Biochemist: The target is the DNA-directed RNA polymerase sigma-70 factor from Bacillota.

Target sequence: MEEVIQREKDLVYRLAFSQCHQKDQADDIFQNVMYRYMKRKPVFESLEHEKAWFIRVTLNCSKTSLKSFWHNKVDEIDEQTYIFEKQEIDLTPYLNKLSKKYNVVLYLFYYEGYSTKEMAELLHIKENNVRVLLNRARNQLRKEIEADEK

Starting binder: MRDYGFSEEERRRLDRAVRRVMRRAHERLGEREGLTPEQYRRRVMSNPELRRRAADQLGFLIWLFGPGPPSPVLDRLAERLLDSVARRAAA

In silico complex, binder last:
Amino acid sequence: MEEVIQREKDLVYRLAFSQCHQKDQADDIFQNVMYRYMKRKPVFESLEHEKAWFIRVTLNCSKTSLKSFWHNKVDEIDEQTYIFEKQEIDLTPYLNKLSKKYNVVLYLFYYEGYSTKEMAELLHIKENNVRVLLNRARNQLRKEIEADEK
Amino acid sequence: MRDYGFSEEERRRLDRAVRRVMRRAHERLGEREGLTPEQYRRRVMSNPELRRRAADQLGFLIWLFGPGPPSPVLDRLAERLLDSVARRAAA
């Protein structure tokens, strides 16, 4: 049980940060995820199964249901000041200008390295819809960067 | 560089973009530091973790701007990325 928590803690924390933009809220999500893990005591068939389980539970605990995620028409605009480990190029100010759903798909695609097929399974949508969202998120992020860097 | 779902043609364009960016980095940053192109490249590539992070970030930037016409914004961001990697590798 401790080995699994140590292995997955960084993923859970980073994903929780991407959802809530504040340390206190990310800590609450993290605690809820670990509570569910200790209560359910799931048995994992592989490291991939384990990772997928923690991703799904983290999204469920983040106040954004996967179903509500797709039906939410009001974007949250709150600035995210800290999401990830320090990068050599910091895109966080631009990422924080995007809607929550664009931010999530870019996070899963870029930071976690999921394929569009894997993202479709995680988010419970068709793979073609993931490709459409990812293309829209890419275009919007590019526009934000170009506006600032000109 | 990760597979971003590029076609073979797009992948070739991206490979050329990477080489162009690295060459420009050698010309500007290497000469500023008094380094030959090989010395600069070796410095950038000396730390496996920094190399991996640089490749991931550069691939994302290139994906973000696509295989279209050269972008001054992409070039500036890529130069800042590679400069940061080189500075951290020298420390």

Structural biologist: All the structures and outcomes here are computed predictions, not laboratory measurements.

Biochemist: What happens when the binder's Arg2 goes to Lys and Phe60 to Leu?

Structural biologist: Predicted binding is reduced. Arg2 hydrogen-bonds to the backbone of target Tyr110, whereas Lys2 finds no lasting partner. Phe60, in helix 3, lies against target Leu91, Leu106, Tyr110 and Leu141; the smaller leucine loses Leu106, though its backbone bonds to Tyr110. The binder also shifts, losing polar links to target Glu88 and Ile89. Either mutation could be responsible, and neither is kept.

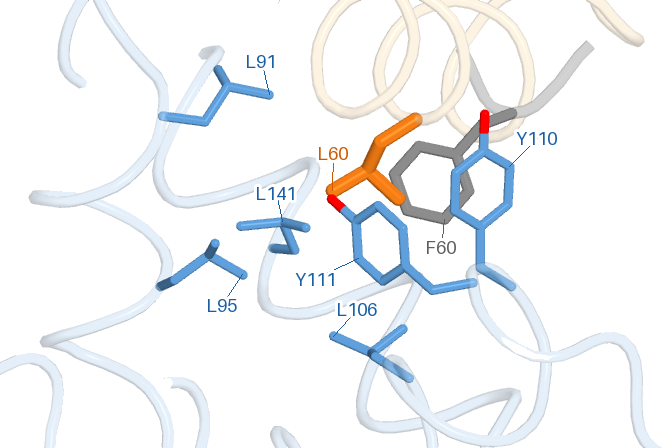
Binder Phe60 to Leu, with the old side chain gray, the new one orange and target residues blue, including Leu91, Leu106, Tyr110 and Leu141. Dashes in these pictures mark polar contacts in a single prediction; the text follows the consensus of the predictions, so the two can differ.

Biochemist: What about Tyr4 to Phe with Leu64 to Asp?

Structural biologist: That mutant is expected to be a far weaker binder. In the parent sequence, loop residue Tyr4 touches target Phe109, and Leu64 in helix 3 rests among target Arg138, Leu141 and Arg142. The mutant cannot be placed reliably. Burying a charge may be costly even beside arginines, but the two mutations aren't separated here.

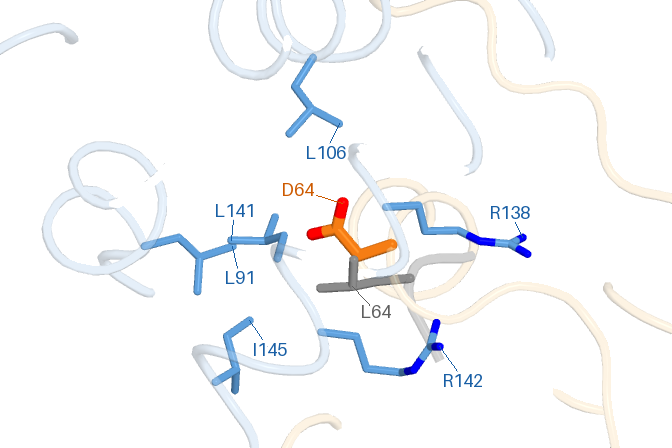
Binder Leu64 to Asp, overlaid on the parent's pose, near target Arg138, Leu141, Arg142 and Ile145.

Biochemist: And Leu29 to Asn together with Val85 to Ile?

Structural biologist: Predicted binding is improved, and this becomes the parent sequence. Position 29, in helix 1, makes no persistent target contact either way. Position 85, in helix 4, leans on target Glu88 before and after. Elsewhere, binder Arg2 trades its hydrogen bond to the backbone of target Tyr110 for bonds to those of Gly113 and Tyr114. The larger isoleucine may fit more snugly, but neither mutation can take the credit alone.

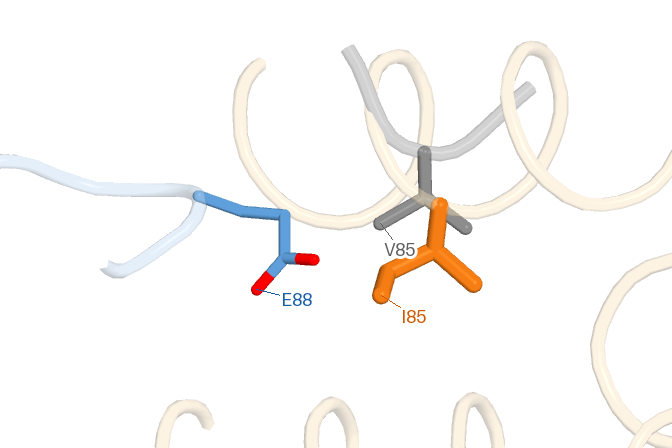
Binder Val85 to Ile beside target Glu88.

Biochemist: How does Gly59 to Leu fare?

Structural biologist: It is predicted to bind better and is carried forward. Neither residue at this helix 3 position steadily touches the target, and binder Arg2 loses its bonds to target Gly113 and Tyr114, so contacts don't explain the gain. Leucine favors a helix more than glycine does, which might steady the segment bearing binder Phe60.

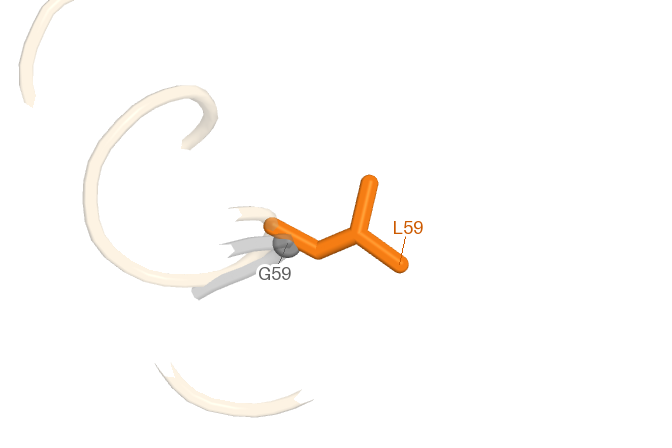
Binder Gly59 to Leu, with no target residue close enough to draw.

Biochemist: What does Ser84 to Ala do?

Structural biologist: By the model, this mutant is more likely to bind, so Ala84 joins the parent sequence. Both side chains sit against target Glu88 from helix 4. Binder Leu77 eases away from target Glu149, and binder Leu81 from target Glu88. Those losses offer no obvious explanation; alanine's stronger preference for helices is a possible one.

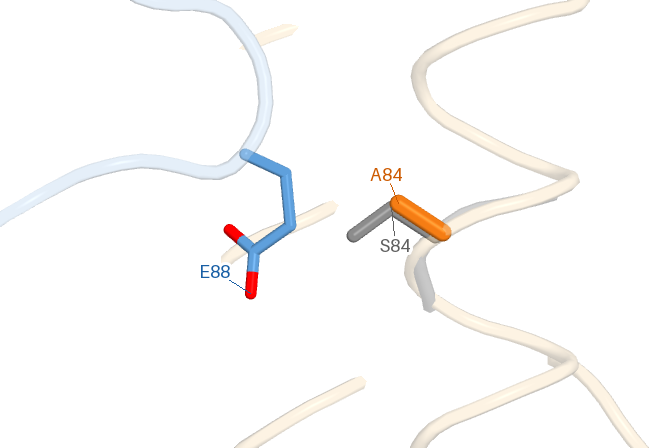
Binder Ser84 to Ala next to target Glu88.

Biochemist: Suppose Gln57 goes to Leu and Ile85 to Leu?

Structural biologist: Predicted binding is sharply reduced, with no dependable arrangement of the complex. Gln57, in helix 3, touches target Gln87 and hydrogen-bonds to Glu88 and the backbone at Glu88 and Ile89. A leucine side chain cannot make such bonds. That is a plausible cause, although reshaping binder residue 85 against target Glu88 could contribute.

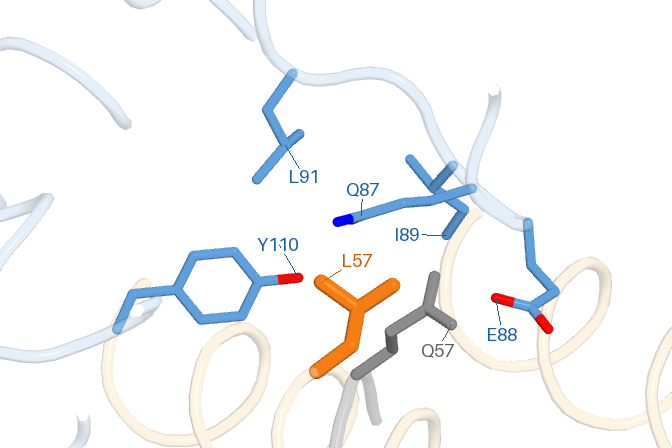
Binder Gln57 to Leu, with target residues including Gln87, Glu88 and Ile89.

Biochemist: What comes of Val21 to Leu?

Structural biologist: Predicted binding is essentially unchanged, so Val21 stays. This helix 1 position has no sustained contact with the target in either form. Binder Arg2 picks up a contact with target Phe109, without evident benefit.

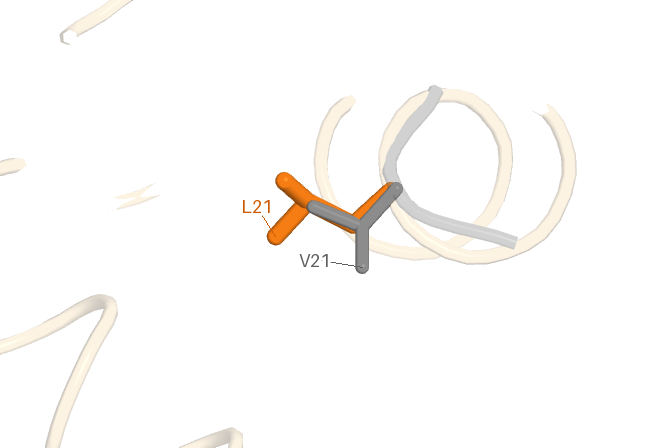
Binder Val21 to Leu, with no target residue within drawing range.

Biochemist: And Phe65 to Leu?

Structural biologist: The mutant is predicted to bind much worse. Phe65, in helix 3, spreads across Arg142, Ile145 and Glu146 on a target helix, and with leucine the model finds no convincing way to dock the binder. Since leucine is also hydrophobic, the ring's size and flat face probably matter.

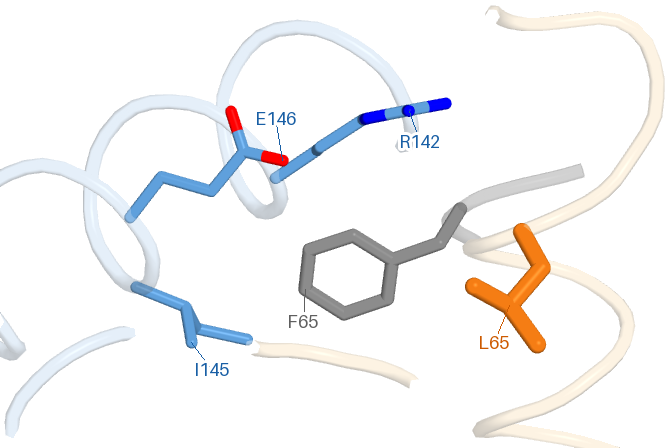
Binder Phe65 to Leu beside target Arg142, Ile145 and Glu146.

Biochemist: How about Leu81 to Phe?

Structural biologist: A much weaker binder is expected. Leu81, in helix 4, touches target Ile89, and phenylalanine reaches Glu88 as well. Binder Val73 and Leu77 also gain contacts, with target Glu146 and Glu149 respectively. However, binder Gln57 loses its hydrogen bond to the backbone of target Ile89. The ring may crowd that loop, costing more than the added packing returns.

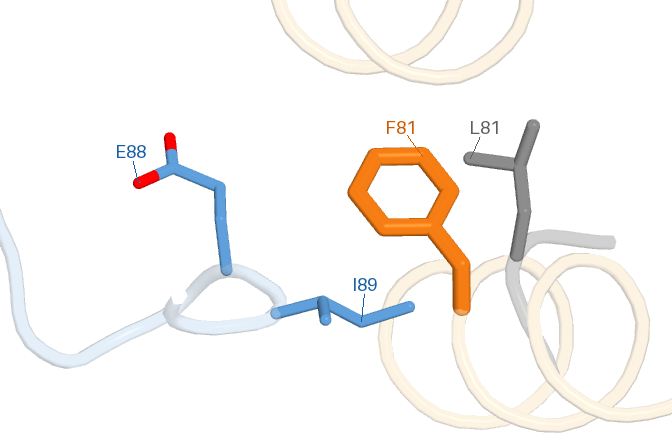
Binder Leu81 to Phe with target Glu88 and Ile89.

Biochemist: What is the effect of Leu77 to Ile?

Structural biologist: It makes the design less likely to bind, by the model. Leu77, in helix 4, only grazes target Ile89, Ile145 and Glu149. Isoleucine settles more firmly against Ile89 and Glu149, while binder Arg2 loses its packing against target Tyr110. The contacts give no clear reason; perhaps branching so near the backbone suits this helix poorly.

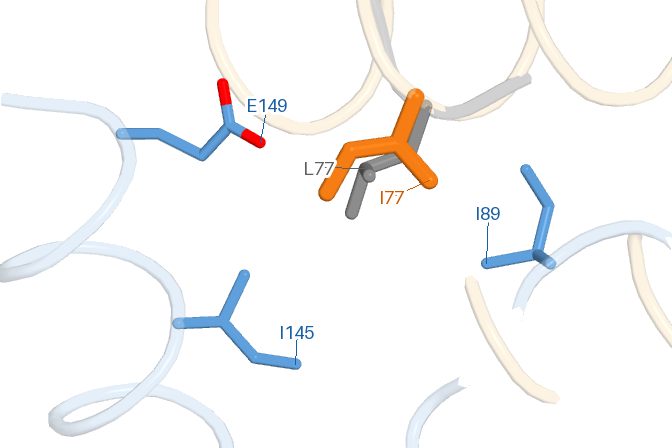
Binder Leu77 to Ile among target Ile89, Ile145 and Glu149.

Biochemist: What if Leu64 goes to Gln?

Structural biologist: Predicted binding is greatly reduced. Leucine nestles against target Arg138, Leu141 and Arg142, while the glutamine mutant has no trustworthy placement. This mutation comes alone and adds no charge, suggesting that polarity itself is unwelcome. Arginines have long hydrocarbon stems, which can help line a hydrophobic site.

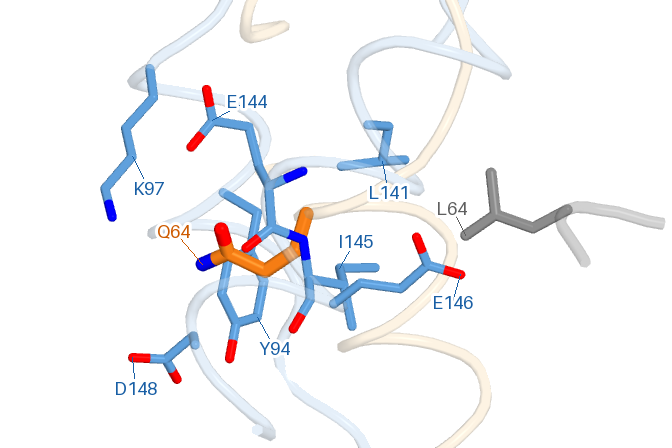
Binder Leu64 to Gln, superimposed on the parent's pose, with target residues including Leu141, Glu144 and Ile145.

Biochemist: And Met22 to Phe with Asp56 to Glu?

Structural biologist: This mutant is predicted to bind about as well as the parent sequence, which is retained. Position 22, in helix 1, has no regular target partner before or after, and either acid at position 56, in helix 3, merely brushes target Tyr110. Binder Arg2 gains contact with target Phe109, while binder Leu64 loses target Arg142.

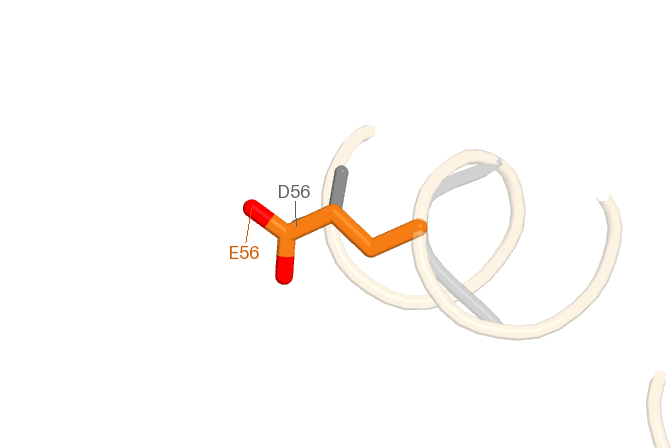
Binder Asp56 to Glu, with no target residue near enough to show.

Biochemist: How do Phe60 to Trp and Leu64 to Glu fare together?

Structural biologist: By the model, binding is far less likely. Phe60 covers target Leu91 and Tyr110, Leu64 meets target Arg138 and Arg142, and both touch Leu141. The mutant's position is too uncertain to assign contacts. Extra bulk and a new charge could each disturb this shared hydrophobic patch, so tryptophan alone remains untested.

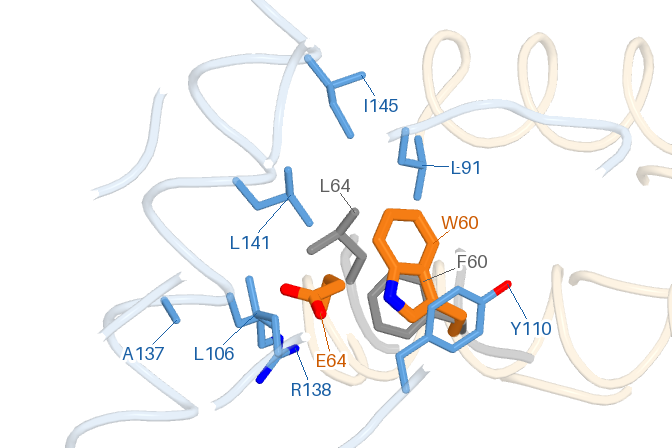
Binder Phe60 to Trp and Leu64 to Glu, overlaid on the parent's pose, near target Leu91, Tyr110, Arg138 and Leu141.

Biochemist: What about Leu64 to Tyr?

Structural biologist: It is predicted to bind far worse. Leucine's fit against target Arg138, Leu141 and Arg142 gives way to a complex the model cannot settle on. Tyrosine is bulkier and carries a hydroxyl. Taken with the aspartate, glutamine and glutamate mutants, this suggests a site suited to a medium-sized, wholly nonpolar side chain.

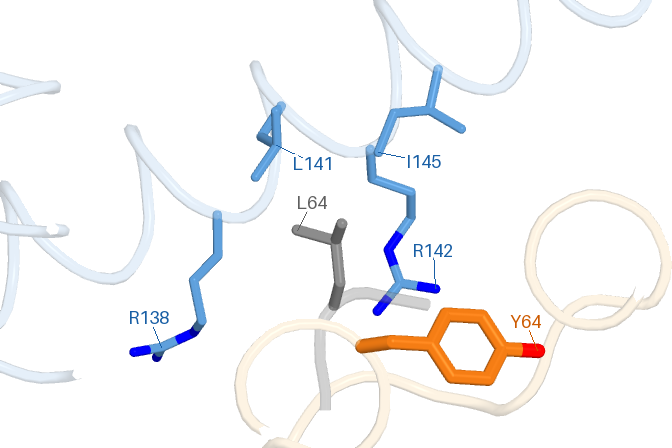
Binder Leu64 to Tyr with target Arg138, Leu141, Arg142 and Ile145.

Biochemist: What happens with Arg53 to Ile?

Structural biologist: The mutant is expected to be a weaker binder. From helix 3, Arg53 forms salt bridges with target Glu85 and Glu88 and hydrogen-bonds to the backbone of Lys86. Isoleucine hardly reaches Glu88. Binder Gln57 and Leu81 now rest against that glutamate, but Gln57 loses a hydrogen bond to it. This acidic loop appears to prefer a long, positively charged partner.

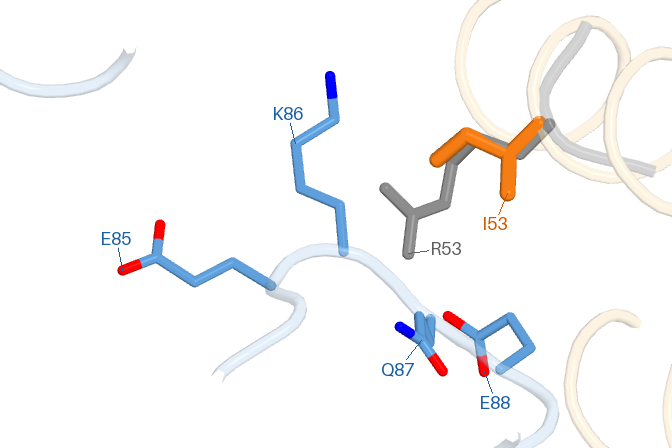
Binder Arg53 to Ile beside target Glu85, Lys86, Gln87 and Glu88.

Biochemist: And Arg2 to His combined with Leu81 to Phe?

Structural biologist: Predicted binding is strongly reduced. Arg2, in the binder's opening loop, bonds to the backbone of target Phe109 and Tyr110; histidine bonds to that of Phe109 and Gly113. Phe81 again adds target Glu88 to its contact with Ile89, and binder Phe65 loses target Ile145. Leu81 to Phe alone causes a large predicted drop, so it may account for this one, leaving histidine's effect unclear.

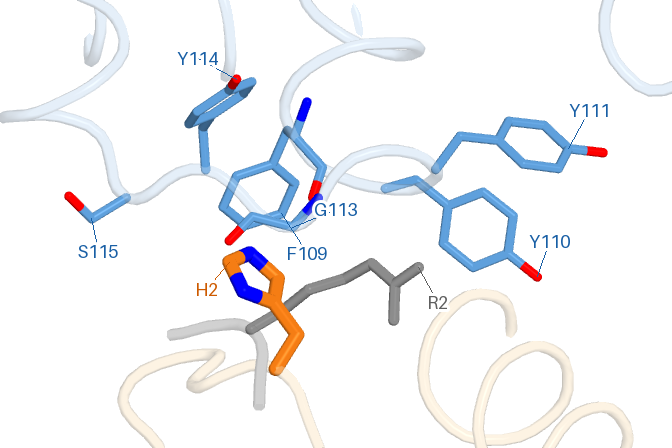
Binder Arg2 to His, with target residues including Phe109, Tyr110 and Gly113.

Biochemist: Which design is best overall?

Structural biologist: The one carrying Leu29 to Asn, Gly59 to Leu, Ser84 to Ala and Val85 to Ile, which is predicted to bind far better than the starting binder.

Its sequence is: MRDYGFSEEERRRLDRAVRRVMRRAHERNGEREGLTPEQYRRRVMSNPELRRRAADQLLFLIWLFGPGPPSPVLDRLAERLLDAIARRAAA

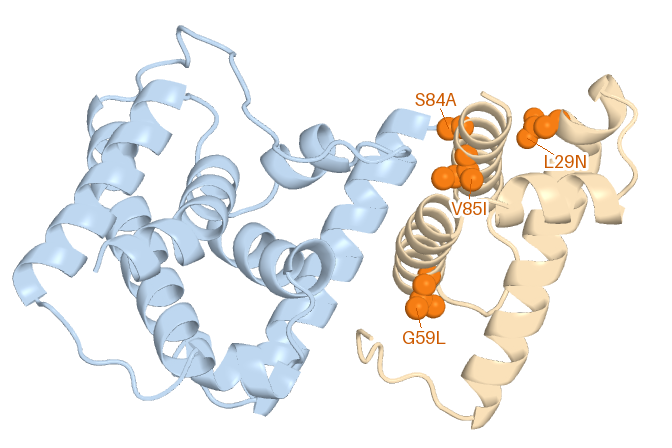
The final complex, with the target pale blue, the binder pale orange and side chains that differ from the start as orange spheres.

Biochemist: So what does this target want from a binder?

Structural biologist: The predictions favor a hydrophobic face on helix 3: Phe60 against target Leu91, Tyr110 and Leu141, leucine at 64 among target Arg138, Leu141 and Arg142, and an aromatic ring at 65 over target Ile145. Binder Trp63 extends this face to target Leu106, Phe109 and Leu134, though no mutant tests it.

They also favor polar partners for the target's loop from Glu85 to Ile89: a positive charge at binder position 53 and, probably, glutamine's hydrogen bonds at 57. Binder Leu81, Ala84 and Ile85 pack alongside. Binder Arg80 and Arg88, both untested, pair with target Glu149 and Glu88 respectively, while binder Arg2 and Tyr4 meet the target around Phe109. Helix-friendly residues at binder positions 59 and 84 seem to help without adding contacts.

By the model, the things to avoid in the binder are polar or bulky residues at 64, leucine at 65, phenylalanine at 81, and isoleucine at 53 or 77, even where the replacement touches more of the target.